Substitutions in a minibinder against a Burkholderiales DUF4880 domain

The binder covered a patch of helices and loops on a DUF4880 domain-containing protein from Burkholderiales, a surface mixing aromatic and aliphatic side chains with charged ones. No laboratory measurements were used; all structures and binding effects were computational predictions.

Target sequence: METNEWIARCSARLHAQWPRLHREQRDEVARDLWHDQRWQQSEPEVAVVEWLSQGIPVPVGTQL

Starting sequence of the 90-residue binder: MGLFKELFEEISSPELEKFFNSSGMIEKIDEAADRIAENHRDKIKSMSSLDASFFVASNLAEFYEEFSGEDPEYKFRLFAHLFVREIKKQ

Modelled complex:
Amino acid sequence: METNEWIARCSARLHAQWPRLHREQRDEVARDLWHDQRWQQSEPEVAVVEWLSQGIPVPVGTQL
Amino acid sequence: MGLFKELFEEISSPELEKFFNSSGMIEKIDEAADRIAENHRDKIKSMSSLDASFFVASNLAEFYEEFSGEDPEYKFRLFAHLFVREIKKQ
Repeated sequence: METNEWIARCSARLHAQWPRLHREQRDEVARDLWHDQRWQQSEPEVAVVEWLSQGIPVPVGTQL
Repeated sequence: MGLFKELFEEISSPELEKFFNSSGMIEKIDEAADRIAENHRDKIKSMSSLDASFFVASNLAEFYEEFSGEDPEYKFRLFAHLFVREIKKQ
């Protein structure tokens, strides 16, 4: 997948979650995720969810 | 000073602001984030943004359970990341 396409899809996923997140902010976050090798191999939408879930407790139990 | 709270208010919803402000919790988190920046500015600036954001989020872990009764999308990770990016601009 082209880098620009990955970043655009990642930024769109962030926008869907946080409608008030400015384009510049979400594009910067998407670029940061792209440059980390943990997320390059994932689909951008998956990478965002995994990143947001990393290291933070979830309610009532484990994520299944 | 007050950067974490400003980011939260800018991006969060009024309902979440009301929920978290009812106990002064966002002020406590904001103060804790400021102390992390004061104590670790050079470390934060030397790390990648993702590593620095995880570092900041980890140092705010005592507040995680107060968020965990909500949608998992309201995690510290986004706000810690935006916070770190602003610190690195300074």

Each variant was compared with the template, the best design up to that point. Substitutions were always in the binder and came in groups, so their individual effects could only be inferred.

1. Combining p.Ser49Asn in helix 4 with p.Tyr74Glu and p.Leu78Phe in helix 5 was predicted to diminish binding. Asn49 hydrogen-bonded to target Asp32, and Glu74 to target Gln17. Phe78 kept the leucine's contacts with target Trp18 and Leu21 and added Trp51. These gains did not explain the result, though a charge or a rigid ring may have suited this hydrophobic patch poorly.

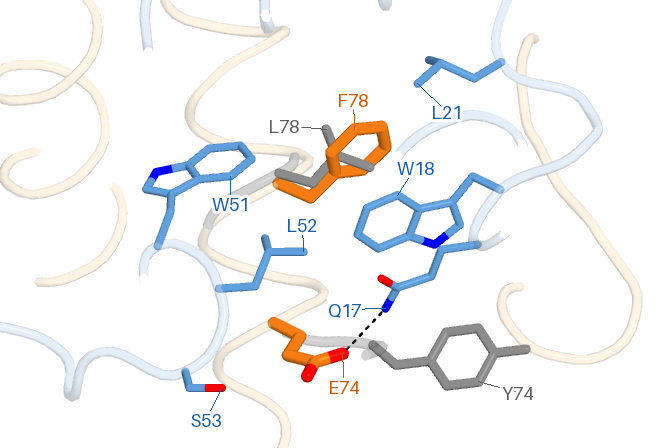
Substitutions p.Leu78Phe and p.Tyr74Glu, old side chains gray and new ones orange, with target residues including Gln17, Trp18, Leu21 and Trp51 in blue. The close-ups each come from a single predicted structure, whose polar contacts are dashed; only those that persist from model to model count as bonds in the text.

2. The variant with p.Asp51Glu in helix 4, p.Leu78Tyr and p.Leu82Ile was expected to be a much weaker binder. It could not be placed reliably on the target, so its contacts were unknown. Of the original residues, only Leu78 had been firmly engaged, and tyrosine may have been too bulky beside target Trp18 and Leu21.

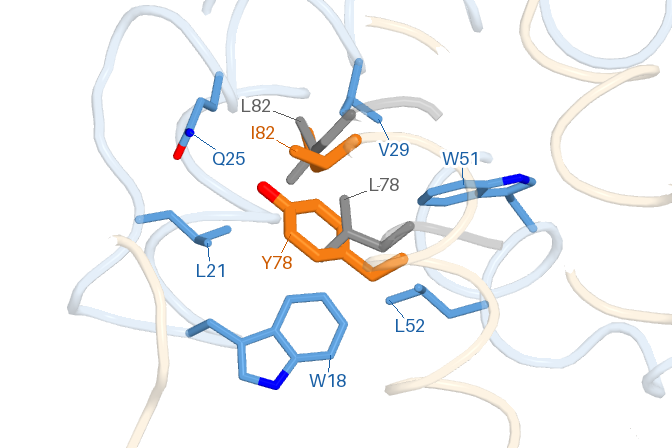
Substitutions p.Leu78Tyr and p.Leu82Ile with target Trp18, Leu21, Gln25 and Val29.

3. Next came p.Ile11Phe in helix 1 with p.Arg77Tyr and p.Phe79Gln in helix 5, together predicted to diminish binding. Phe11 added target Arg20 to the isoleucine's contact with Leu21. Tyr77 traded the arginine's hydrogen bonds to target Gln54 for backbone bonding to Gly55, while binder Ser12 lost its hold on target Arg20. Position 79 made no lasting target contact, so any effect there was probably on the binder's fold.

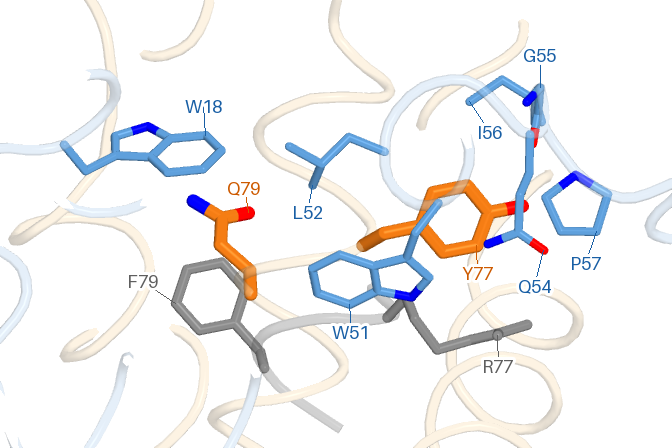
Substitutions p.Arg77Tyr and p.Phe79Gln with target Trp51, Leu52, Gln54 and Gly55.

4. With p.Glu10Thr and p.Ile11Trp in helix 1, plus p.Phe79Gln, the design was expected to be a weaker binder. Glu10 had hydrogen-bonded to target His22 and, through backbone, to Arg20; the shorter threonine did neither. Trp11 reached target Trp18 as well as Leu21, apparently without compensating.

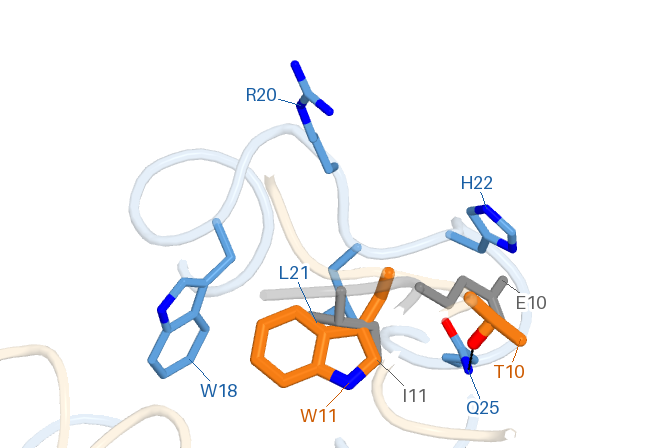
Substitutions p.Ile11Trp and p.Glu10Thr with target Trp18, Arg20, Leu21 and His22.

5. The combination of p.Lys18Arg in helix 2, p.Asn59Met in helix 4 and p.Lys75Phe in helix 5 was predicted to boost binding, and became the template. None of the old residues had held a steady target contact, and Met59 and Phe75 only brushed target Leu64 and Trp18, respectively. Elsewhere, binder Leu50 gained target Trp39 and binder Asp71 bonded to target Gln17, although backbone hydrogen bonds from binder Ser12 and Arg77 were lost. The benefit may have come indirectly, from a more hydrophobic rim.

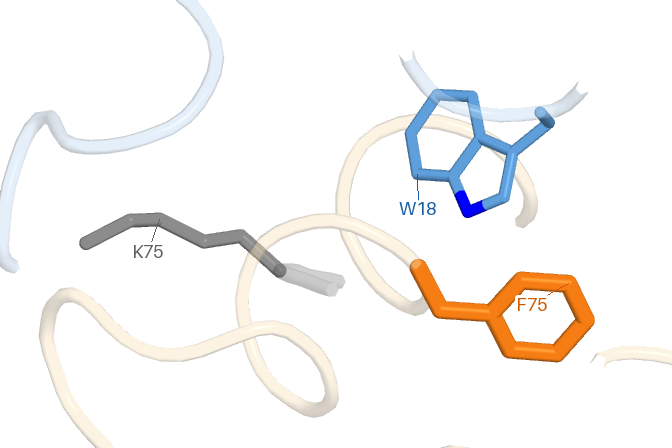
Substitution p.Lys75Phe with target Trp18, the old binder superimposed on the new pose.

6. Introducing p.His40Gln in helix 3, p.Asp51Tyr and p.Leu78Trp was predicted to diminish binding sharply. No dependable binding mode emerged. In the template, binder His40 had bonded to the backbone of target Gln63, and binder Asp51 had formed a salt bridge with target Arg38 despite the nearby negative charge of Asp36. Losing these, or crowding position 78, could have been responsible.

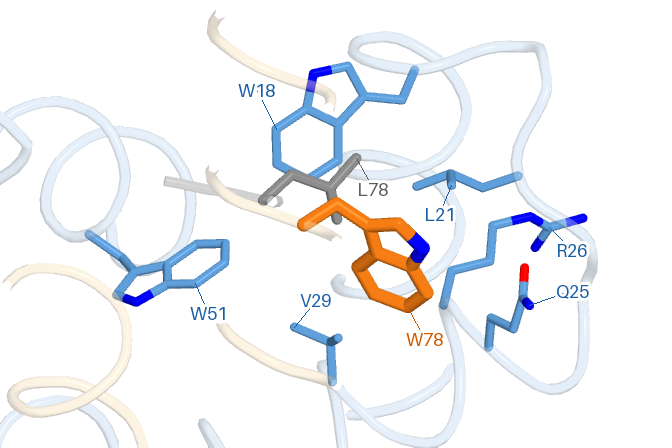
Substitution p.Leu78Trp with target Trp18, Leu21, Val29 and Trp51.

7. Substitutions p.Glu10Lys, p.His40Tyr and, in helix 5, p.Arg85Lys gave what was expected to be a weaker binder. Lys10 lost the glutamate's hydrogen bonds to target Arg20 and His22, and Tyr40 lost the bond to target Gln63. Lys85 kept the salt bridge to target Asp32 but not to Glu28, suggesting that arginine's broad guanidinium group spanned these acids better.

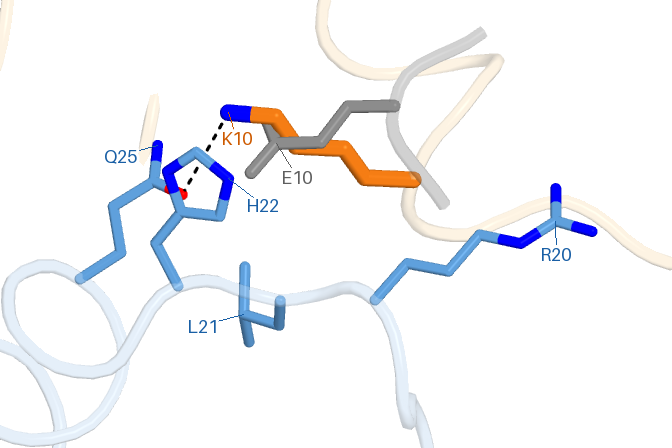
Substitution p.Glu10Lys with target Arg20, Leu21, His22 and Gln25.

8. For p.Leu50Asn and p.Glu65Leu in helix 4, with p.Arg77Phe, the prediction was greatly diminished binding. Leu50 had nestled among target Asp32, Leu33, Asp36, Trp39 and Trp51; asparagine offered only a hydrogen bond to Asp36, probably a poor exchange for that burial. Leu65 grazed target Pro57, while Phe77 spread from target Leu52 to Gln54 and Ile56.

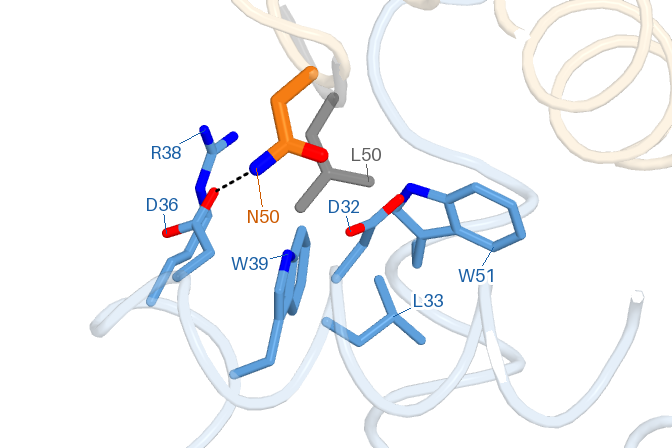
Substitution p.Leu50Asn with target Asp32, Leu33, Asp36, Trp39 and Trp51.

9. The variant carrying p.Leu3Ile and p.Glu6Arg in helix 1 and p.Phe54Asn in helix 4 was expected to be a stronger binder, and replaced the template. Positions 3 and 6 stayed out of steady contact with the target. Binder Phe54 had rested against target Gln54, whereas the smaller, polar asparagine met Pro57. Binder Glu9 gained a backbone hydrogen bond to target Arg20, but binder Glu10 let go of target His22. These modest exchanges did not clearly account for the gain.

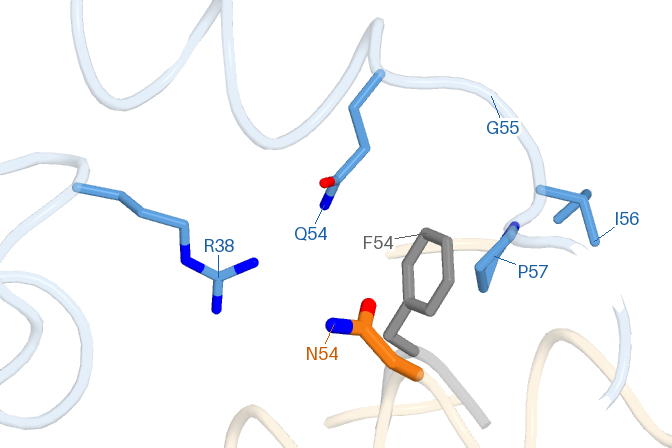
Substitution p.Phe54Asn with target Gln54, Gly55, Ile56 and Pro57.

10. Together, p.Glu10Trp, p.Ser58Phe in helix 4 and p.Tyr74Asn were predicted to diminish binding markedly. Trp10 lay against target His22 and Gln25, and binder positions 9 and 10 both lost their backbone bonds to target Arg20. Phe58 met target Pro59 and Leu64 instead of Pro57. Asn74 retained target Trp18 and Leu52 but lost Ser53, presumably covering less surface than the tyrosine ring.

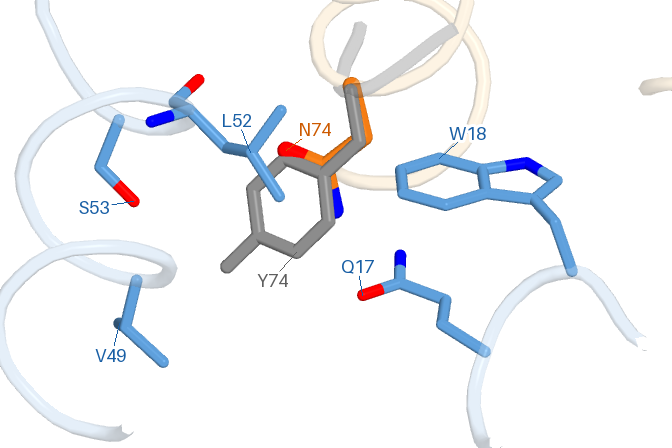
Substitution p.Tyr74Asn with target Trp18, Leu52 and Ser53.

11. A design with p.Leu50Val and p.Ala61Leu in helix 4 and p.His81Tyr in helix 5 was expected to be a weaker binder. Val50 touched target Trp39 but gave up Leu33, Asp36 and Trp51. Leu61 gained contact with target Ile56 and Val58, and Tyr81 preserved the histidine's interactions while adding a bond to the backbone of target Glu28. The shortened side chain at position 50 seemed the likeliest cost.

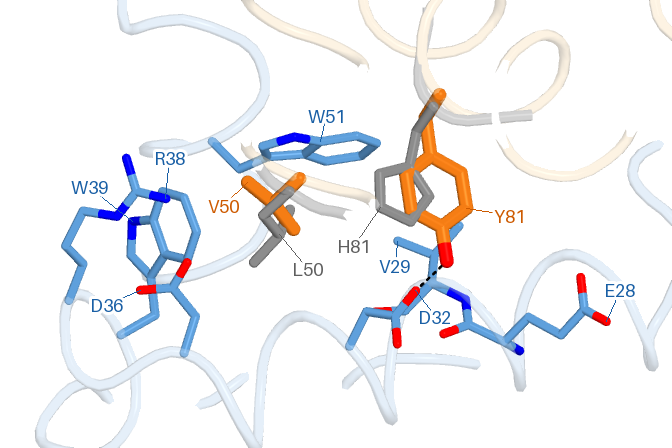
Substitutions p.His81Tyr and p.Leu50Val with target Glu28, Asp32, Trp39 and Trp51.

12. Applying p.Glu9Ala in helix 1, p.Leu50Ile and p.Asp71Phe in helix 5 was predicted to diminish binding. Ala9 kept the backbone bond to target Arg20, but Phe71 lost the aspartate's hydrogen bond to target Trp18. Ile50 exchanged target Leu33 and Trp51 for Asp32 and Trp39, suggesting that shape mattered here as well as hydrophobicity.

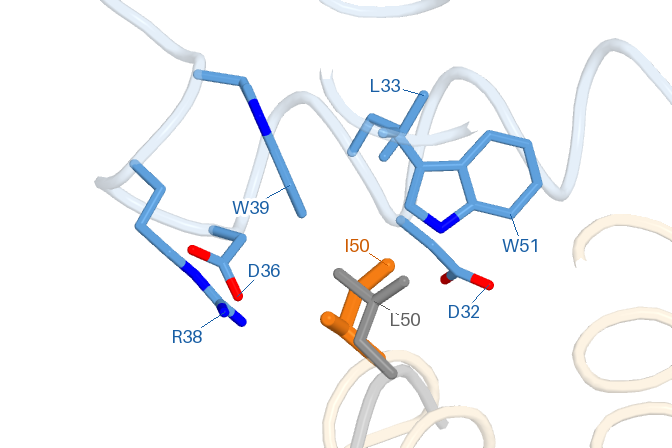
Substitution p.Leu50Ile with target Asp32, Leu33, Trp39 and Trp51.

13. The set p.Ser49Arg, p.Leu50Trp and p.Arg77Leu was expected to make a weaker binder. Arg49 formed a salt bridge with target Asp32, and Trp50 extended the leucine's contacts. However, Leu77 could not reproduce arginine's hydrogen bond to the backbone of target Gly55, and binder His81 came away from target Trp51. The added bulk may have unseated helix 5.

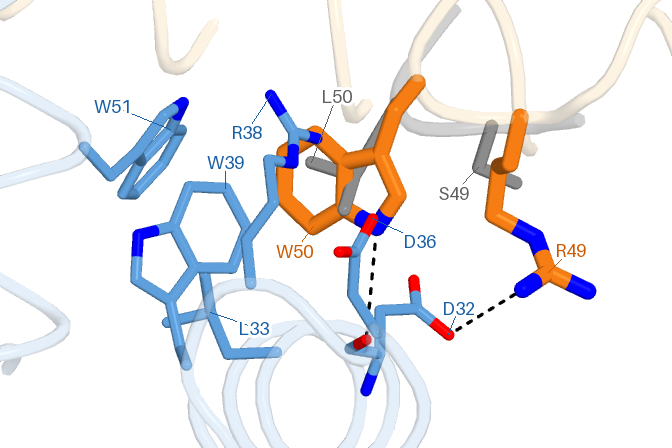
Substitutions p.Leu50Trp and p.Ser49Arg with target Asp32, Leu33, Asp36 and Trp51.

14. With p.Ser49His, p.Phe75Leu and p.Leu82Gln, binding was predicted to diminish substantially. His49 leaned on target Asp32, Leu75 still touched target Trp18, and Gln82 added a hydrogen bond to target Gln25. Elsewhere, binder Glu10 lost its bond to target Arg20, and binder His81 its packing against target Asp32. The size of the drop was not evident from these contacts.

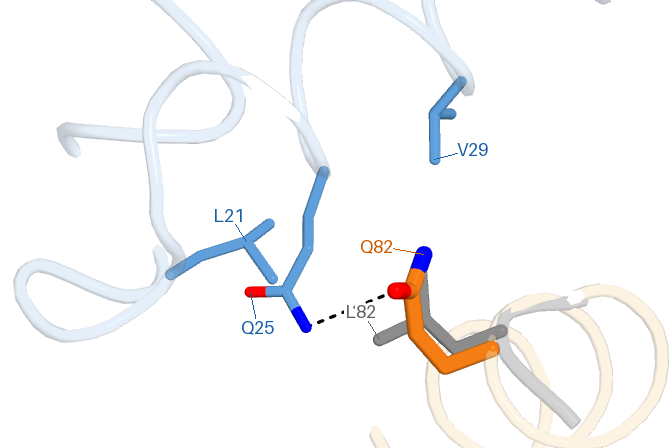
Substitution p.Leu82Gln with target Leu21, Gln25 and Val29.

15. The variant combining p.Ile11Met, p.Tyr64Ser in helix 4 and p.Arg77Ser was expected to be a far weaker binder. Met11 preserved contact with target Trp18 and Leu21. Tyr64 had covered target Gly55 and Ile56, and Arg77 had engaged target Leu52, Gln54 and Gly55. The serines only skimmed this region, probably being too short to reach it properly.

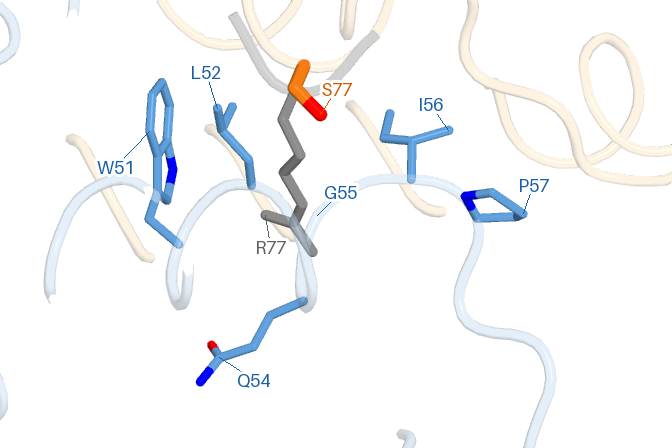
Substitution p.Arg77Ser with target Leu52, Gln54, Gly55 and Ile56.

16. Bringing together p.Glu10Trp, p.Ser49Ala and p.Leu78Glu was predicted to diminish binding severely. The binder shifted on the target. Trp10 lost the backbone bond to target Arg20, and Ala49 made no lasting contact. Glu78 left target Leu21 and hydrogen-bonded to Gln17 and Trp18, consistent with a carboxylate finding polar partners at the expense of leucine's hydrophobic fit.

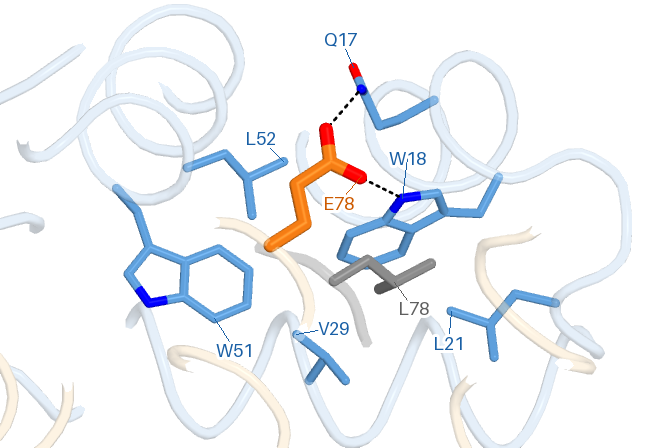
Substitution p.Leu78Glu with target Gln17, Trp18, Leu21 and Leu52.

17. Substitutions p.Ala57Ser in helix 4, p.Tyr74Leu and p.Leu82Phe yielded what was expected to be a much weaker binder. Ser57 lost alanine's light contact with target Ile56, Leu74 lost target Ser53, and Phe82 added target Val29. Binder Glu9 and Glu10 both released target Arg20, which new hydrogen bonds to target Gln54 apparently did not offset.

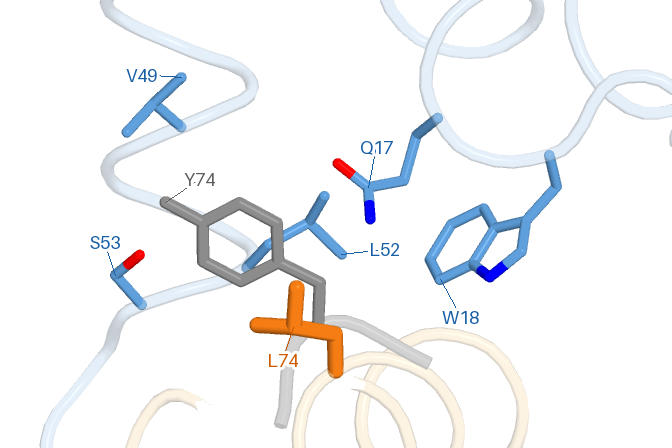
Substitution p.Tyr74Leu with target Trp18, Leu52 and Ser53.

The best design overall was variant 9, carrying p.Leu3Ile, p.Glu6Arg, p.Lys18Arg, p.Phe54Asn, p.Asn59Met and p.Lys75Phe. Its interface was modelled with confidence, and it was expected to be a far stronger binder than the starting design.

Final sequence: MGIFKRLFEEISSPELERFFNSSGMIEKIDEAADRIAENHRDKIKSMSSLDASNFVASMLAEFYEEFSGEDPEYFFRLFAHLFVREIKKQ

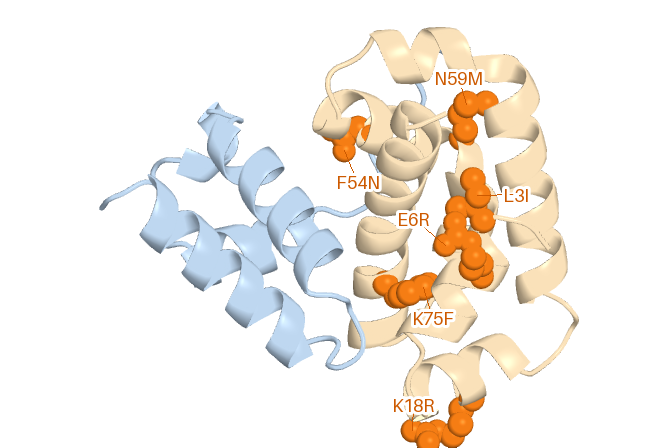
The final complex, with the target pale blue, the binder pale orange and side chains that differ from the start as orange spheres.

Although no substitution was tested alone, the predictions favored a hydrophobic center of moderately sized side chains: binder Leu50 against target Leu33 and Trp51, and binder Ile11 and Leu78 against target Trp18 and Leu21. They favored aromatic rings around it, with binder Tyr74 and Phe75 at target Trp18 and binder Tyr64 over target Gly55 and Ile56, alongside a smaller, polar residue at binder position 54.

Among polar interactions, they favored binder Arg77 reaching the backbone of target Gly55, binder His81 and Arg85 facing the target's acidic Glu28 and Asp32, binder Asp71 bonding to target Trp18, and helix 1 holding backbone bonds to target Arg20. The changes to avoid, on these predictions, were rings or a charge at position 78, departures from leucine at 50, shorter side chains at 64, 74 and 77, and replacement of Glu10. Extra contacts often accompanied weaker predicted binding, and both gains came from groups of substitutions at the rim of the interface or beyond it.